# Designing a minibinder for an integron gene cassette protein

Our target is a bacterial integron gene cassette protein.

Target sequence: MKDLLFVYVDVDDTLVEKTDEGDRPKPAVVRHVCELHKQGALLYCWSTGGEDHARATAQKLGIEGCFAGFLHKPHIFIDDQSAAEWPGFLHVRPDELQTFEDYRREVEKRAE

Starting binder: QSIYRKFSRQLVEELIRLGEAGDPEIVRKAKAILASRDLDSMEIYMALVDLKDDYLAAARRAQ

In silico complex, binder last:
């Protein structure tokens, strides 16, 4: 039985990078969001810049519909574990994207 | 939308500069992509990025 993958996607330096001419889309990450959505992942977009910034950026990129929700990144999360200790947690950097099947396999491995 | 058109034009300018060093075909391809009527602005941007990545990969193989 395969569980739904929950994926949280950062905005700044992940979906876009700052330039002198504004926020430039990072194409590998934008494309990746679209593909994960098509493959059935449940995606949330979050930012230290807040929910409105996250939503507005996704709107400008044309990928708002790929996300189930938009959030401010927490200043504090209260949990008996750090994120690195969560069963099945996987941190992926924007330059280290993998396939949906690779994620599913690695998440299952780490949840054991 | 307009974010993609803005950066697509900048990317075409970059590709022109790269092509001046050796490969006029890349310039022709970049201009054709930018002028496409079959692709939306996101698809144009993605196609131009793919063109640049292909060019740079080919240049590394020729070293």
């Amino acid at each position: 039985m395969k569980d739904l993958l929950f994926v949280y996607v950062d905005v700044d330096d992940t979906l876009v990078e700052k330039t002198d001419e504004g926020d430039r889309p990072k194409p590998a990450v934008v494309r990746h969001v679209c593909e994960l959505h098509k493959q059935g992942a449940l995606l949330y977009c979050w930012s230290t810049g807040g929910e409105d910034h996250a939503r507005a950026t996704a709107q400008k990129l044309g990928i708002e519909g790929c996300f189930a929700g938009f959030l401010h990144k927490p200043h504090i999360f209260i949990d008996d574990q750090s994120a690195a200790e969560w069963p099945g947690f996987l941190h992926v950097r924007p330059d280290e994207l993998q396939t949906f099947e690779d994620y599913r396999r690695e998440v299952e491995k780490r949840a054991e | 939308q307009s974010i993609y058109r803005k950066f697509s034009r900048q990317l075409v300018e970059e590709l022109i500069r790269l092509g001046e060093a050796g490969d006029p075909e890349i310039v022709r391809k970049a201009k054709a992509i930018l002028a496409s009527r079959d692709l939306d602005s996101m698809e144009i941007y993605m196609a131009l990025v793919d063109l640049k990545d292909d060019y740079l990969a080919a240049a590394r193989r020729a070293q």

Every structure and every change in binding here is a computer prediction, not a laboratory measurement.

## 1. p.Met46Ile

We begin in the binder's third helix, where Met46 rests against the target's Pro27, Val30 and Arg31. The p.Met46Ile mutant should, by prediction, bind less tightly than the starting binder, which remains our working design.

Isoleucine keeps Pro27 and Arg31 but loses Val30. It branches right beside the backbone, which may suit this helical position poorly.

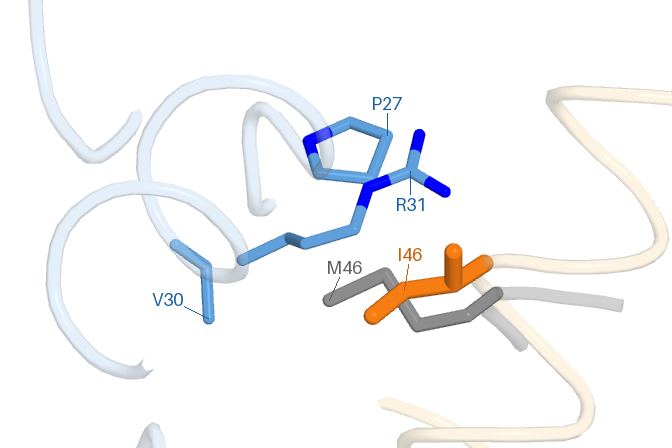
Here is p.Met46Ile by Pro27, Val30 and Arg31, with the old side chain gray, the new one orange and target residues blue. Only one of the repeated predictions is pictured each time, with dashes for its possible hydrogen bonds; the text goes by what most predictions agree on, which may be fewer bonds.

## 2. p.Phe7Met

Over in the binder's first helix, Phe7 lies across the target's Glu21, Asp23, Arg24 and Pro25. In the model, p.Phe7Met engages the target less strongly than the working design.

Methionine holds only Arg24, and the binder's Lys6 and Tyr45 lose their hydrogen bonds to the target backbone. A flexible chain probably cannot replace a broad, flat ring.

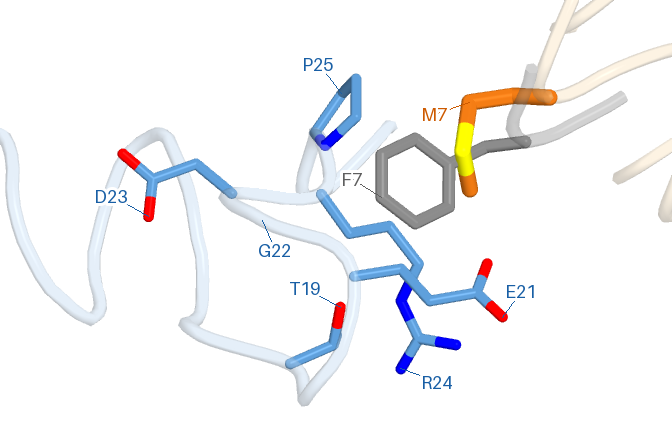
We see p.Phe7Met beside the target's Glu21 through Pro25.

## 3. p.Met42Leu

The binder's Met42, in helix three, just brushes the target's Leu61 and Ile63. Placed in the working design, p.Met42Leu shifts predicted binding unfavorably.

Leucine meets the target's Val30, but the binder's Met46 loses it. Perhaps one contact simply displaces the other.

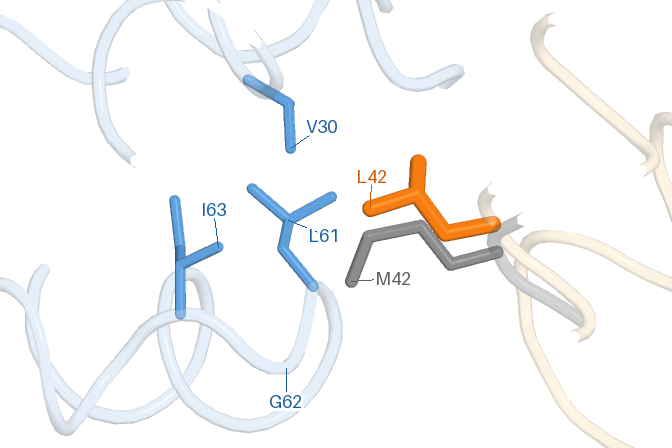
This is p.Met42Leu with the target's Val30, Leu61 and Ile63.

## 4. p.Met46Glu

Back to the binder's Met46, against the target's Pro27, Val30 and Arg31. Basically, p.Met46Glu leaves computed binding about where it is, so we keep methionine.

Glutamate touches Pro27 and forms a salt bridge with Arg31, while the binder's Asp50 loses its own bridge to that arginine. Despite some added contacts elsewhere, this looks like an even trade.

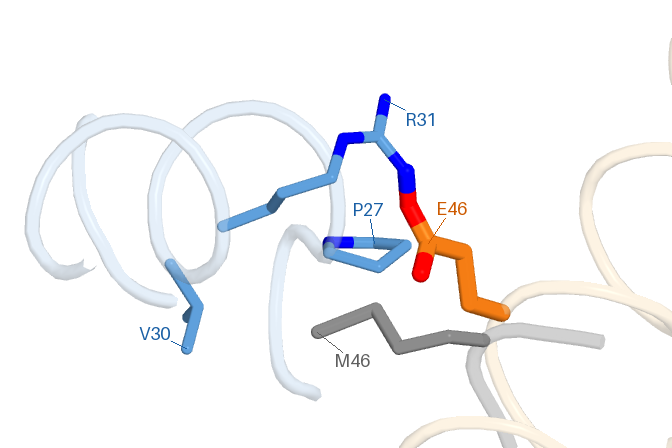
Here p.Met46Glu sits by the target's Pro27, Val30 and Arg31.

## 5. p.Ile3Glu

Early in helix one, the binder's Ile3 leans on the target's Pro25. Taken alone, p.Ile3Glu is expected to bind less tightly than the working design.

Glutamate leaves Pro25 and only grazes the target's Asp23. We have swapped a hydrophobic contact for an acid near another acid, which likely explains the loss.

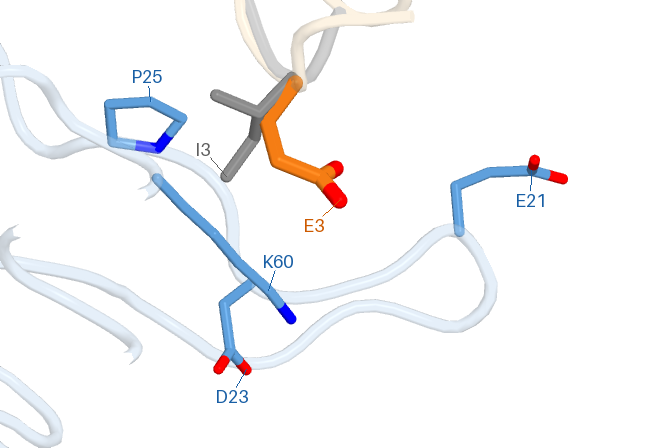
The view shows p.Ile3Glu with the target's Glu21, Asp23, Pro25 and Lys60.

## 6. p.Tyr45Glu

The binder's Tyr45, in helix three, touches the target's Pro25 and Pro27 and hydrogen-bonds to the Pro25 backbone. What p.Tyr45Glu does to predicted binding is reduce it sharply.

The model can no longer place the binder reliably. Aromatic rings sit well against prolines, and glutamate presumably supplies neither that surface nor the reach for the hydrogen bond.

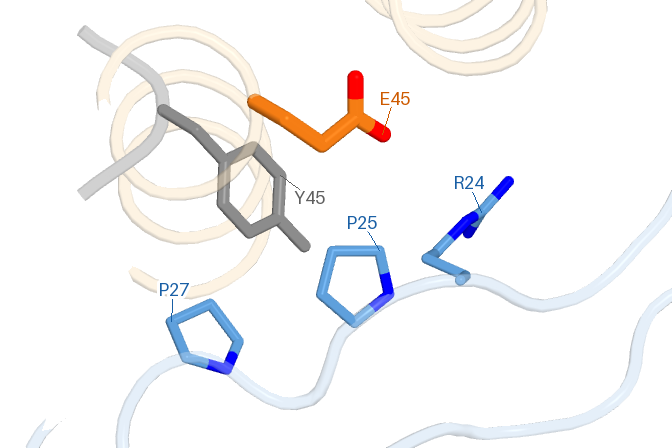
This is the site of p.Tyr45Glu, near the target's Arg24, Pro25 and Pro27.

## 7. p.Met46Leu

Again we take the binder's Met46, with its target partners Pro27, Val30 and Arg31. The p.Met46Leu mutant should bind more tightly in the model, and it becomes the working design.

Leucine keeps Pro27 and Arg31. Meanwhile the binder's Met42 picks up the target's Val30 and Cys34, and its Ile3 reaches Leu61. Notice that isoleucine has the same direct partners here, so shape probably matters: leucine branches farther out and is comfortable in a helix.

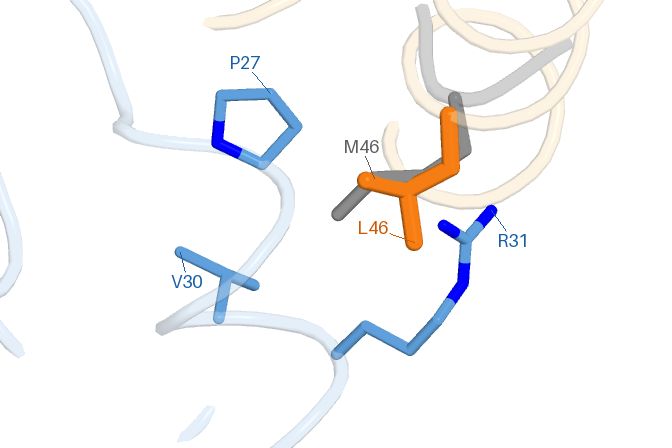
We see p.Met46Leu beside the target's Pro27, Val30 and Arg31.

## 8. p.Gln10Val

In helix one, the binder's Gln10 makes only glancing contact with the target's Glu21. The p.Gln10Val mutant is predicted to engage less strongly than the working design, so glutamine stays.

Valine does settle against Glu21, but the binder's Ile3 loses Leu61 and its Met42 loses Cys34. The local gain may cost us the fit elsewhere.

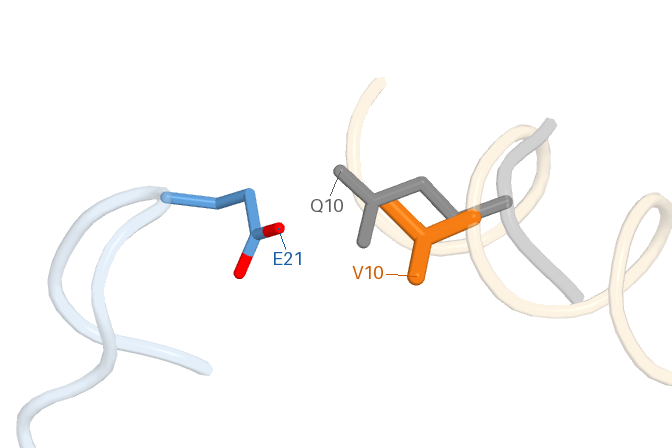
Here is p.Gln10Val next to the target's Glu21.

## 9. p.Leu46Val

The binder's Leu46 now rests on the target's Pro27 and Arg31. Put into the working design, p.Leu46Val shifts modelled binding steeply downward.

Valine reaches only Pro27, and the binder's Ile3 and Met42 lose Leu61 and Val30, respectively. It branches early, like isoleucine, and is probably too short as well.

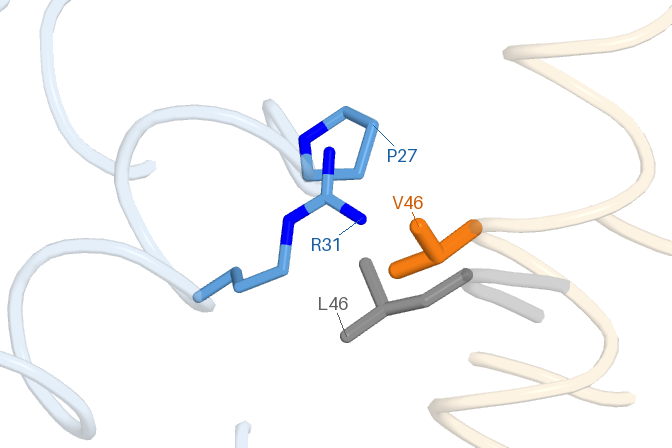
This shows p.Leu46Val with the target's Pro27 and Arg31.

## 10. p.Leu46Gln

We stay with the binder's Leu46, against the target's Pro27 and Arg31. Basically, p.Leu46Gln pushes predicted binding far down.

Glutamine touches both residues, yet the binder's Asp50 loses its salt bridge, Ile3 loses Leu61 and Met42 loses Cys34. It plausibly offers neither leucine's hydrophobic tip nor glutamate's compensating charge.

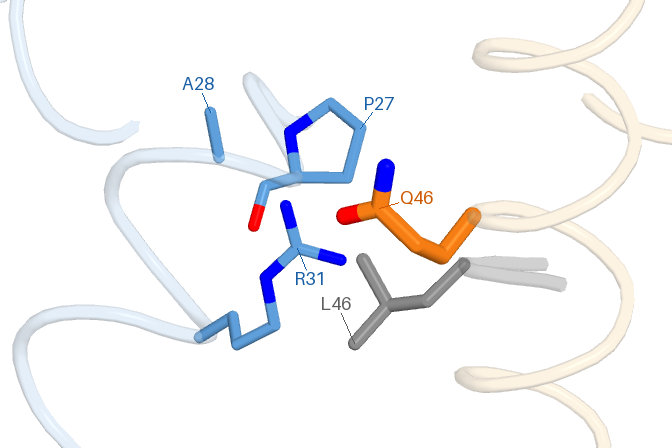
Here p.Leu46Gln lies by the target's Pro27, Ala28 and Arg31.

## 11. p.Phe7Lys

In the working design, the binder's Phe7 covers the target's Asp23, Arg24 and Pro25. On its own, p.Phe7Lys is expected to bind far less tightly.

No dependable arrangement of the complex emerges. Lysine lacks the ring, and its positive charge may be unwelcome beside Arg24.

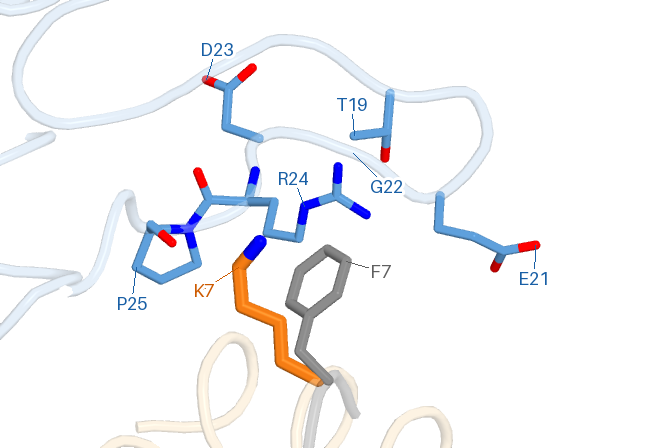
The p.Phe7Lys mutant is laid onto the earlier design's pose, beside the target's Glu21 through Pro25.

## 12. p.Phe7Ile

Consider the binder's Phe7 again, over that same target strand, Asp23 to Pro25. What p.Phe7Ile does to computed binding is cut it severely.

Isoleucine retains only Pro25. The binder's Lys6 and Tyr45 lose their hydrogen bonds, and a new one from the Leu46 backbone to the target's Arg31 does not make up for it. As with methionine, being hydrophobic seems insufficient.

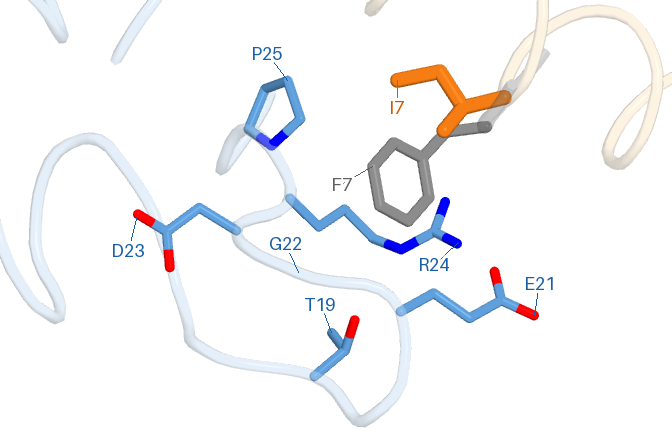
We see p.Phe7Ile against the target's Glu21 through Pro25.

## 13. p.Asp40Ser

The binder's Asp40 sits in the loop before helix three, with no lasting hold on the target. The p.Asp40Ser mutant is predicted to bind more tightly, and we carry it forward.

Serine has no consistent target partner either, so the contacts do not explain the gain.

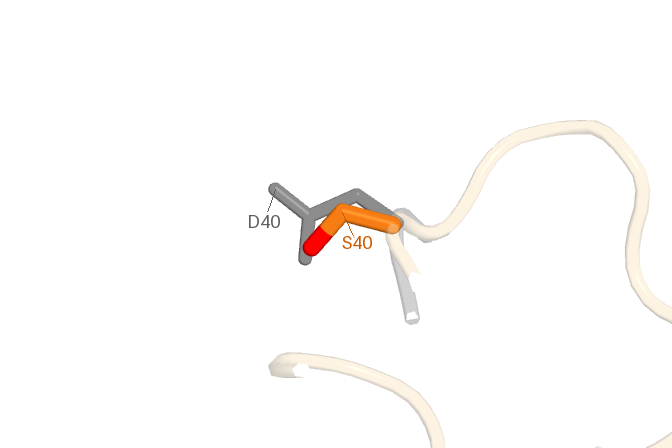
This is p.Asp40Ser, with no target residue close enough to draw.

## 14. p.Gln1Asn, p.Gln10Val and p.Val49Ser

Here the binder takes three mutations together. Gln1, at its tip, has no regular target partner; Gln10 skims the target's Glu21; and Val49, in helix three, touches Pro27. In the model, this mutant engages the target more strongly, and it becomes the working design.

Asn1 stays free, Val10 lightly touches Glu21 and Arg24, and Ser49 keeps Pro27. The binder's Phe7 adds Gly22, and its Glu14 forms a salt bridge with Arg24, although its Lys52 also comes near that like charge. The bridge may help, but we cannot credit any one mutation. Remember that p.Gln10Val alone lowered predicted binding in an earlier background.

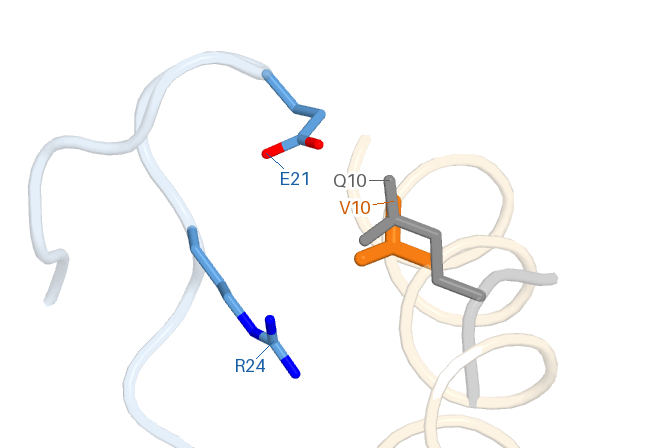
This view shows p.Gln10Val with the target's Glu21 and Arg24.

## 15. p.Leu46Lys

We return to the binder's Leu46, on the target's Pro27 and Arg31. Introduced into the working design, p.Leu46Lys shifts predicted binding very unfavorably.

The binder's position becomes uncertain. Lysine would put a positive charge beside Arg31, where glutamate is tolerated, so repulsion is a reasonable guess.

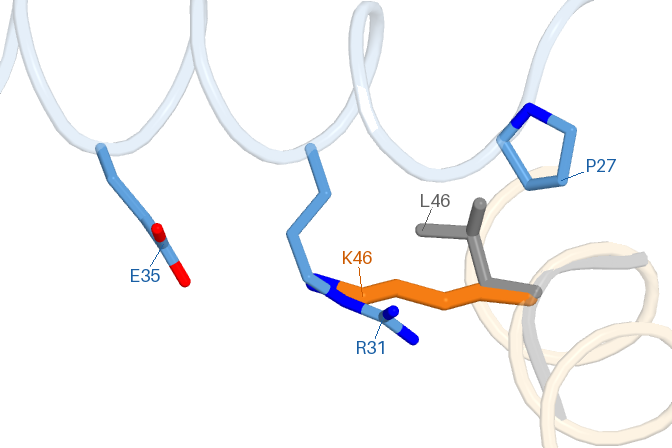
The p.Leu46Lys mutant is laid onto the earlier design's pose, near the target's Pro27, Arg31 and Glu35.

## 16. p.Tyr45Trp

The binder's Tyr45 still touches the target's Pro25 and Pro27, and now hydrogen-bonds to both Arg24 and the Pro25 backbone. Basically, p.Tyr45Trp pushes modelled binding downward, so tyrosine stays.

Tryptophan touches all these residues but makes neither hydrogen bond, and the binder's Glu14 loses its bridge to Arg24. A ring seems to preserve the pose, while tyrosine's hydroxyl probably completes the fit.

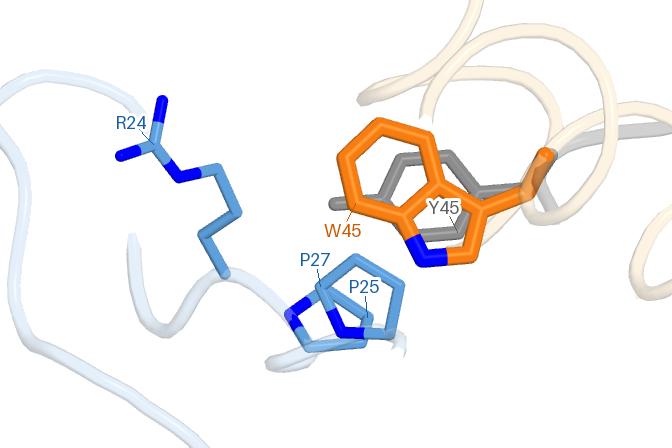
Here is p.Tyr45Trp with the target's Arg24, Pro25 and Pro27.

## What this target wants

Our best design is mutant 14, carrying p.Gln1Asn, p.Gln10Val, p.Asp40Ser, p.Met46Leu and p.Val49Ser. It is predicted to bind far better than the starting binder, with a confidently modelled interface.

Final binder: NSIYRKFSRVLVEELIRLGEAGDPEIVRKAKAILASRDLSSMEIYLALSDLKDDYLAAARRAQ

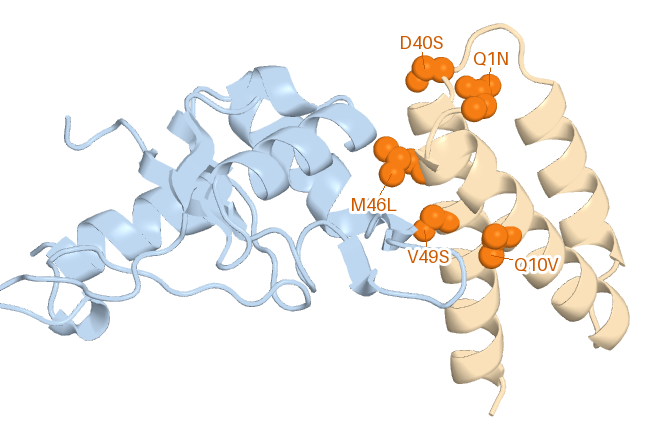
The whole final complex shows the target in pale blue, the binder in pale orange and the changed side chains as orange spheres.

The predictions favor aromatic residues around the target's Arg24, Pro25 and Pro27: phenylalanine at binder position 7 and hydrogen-bonding tyrosine at 45. They favor leucine at 46, against Pro27 and Arg31, along with hydrophobic isoleucine at 3, methionine at 42 and, for unclear reasons, serine at 40.

Around that core, the binder's Tyr4 and Lys6 hydrogen-bond to the target backbone at Leu61 and Glu21, while its Glu14 and Asp50 pair with Arg24 and Arg31. None of these is mutated here, so their importance is inferred.

What should we avoid? The predictions disfavor losing the ring at binder position 7, glutamate at 3 or 45, tryptophan at 45, and lysine, glutamine or early-branching side chains at 46.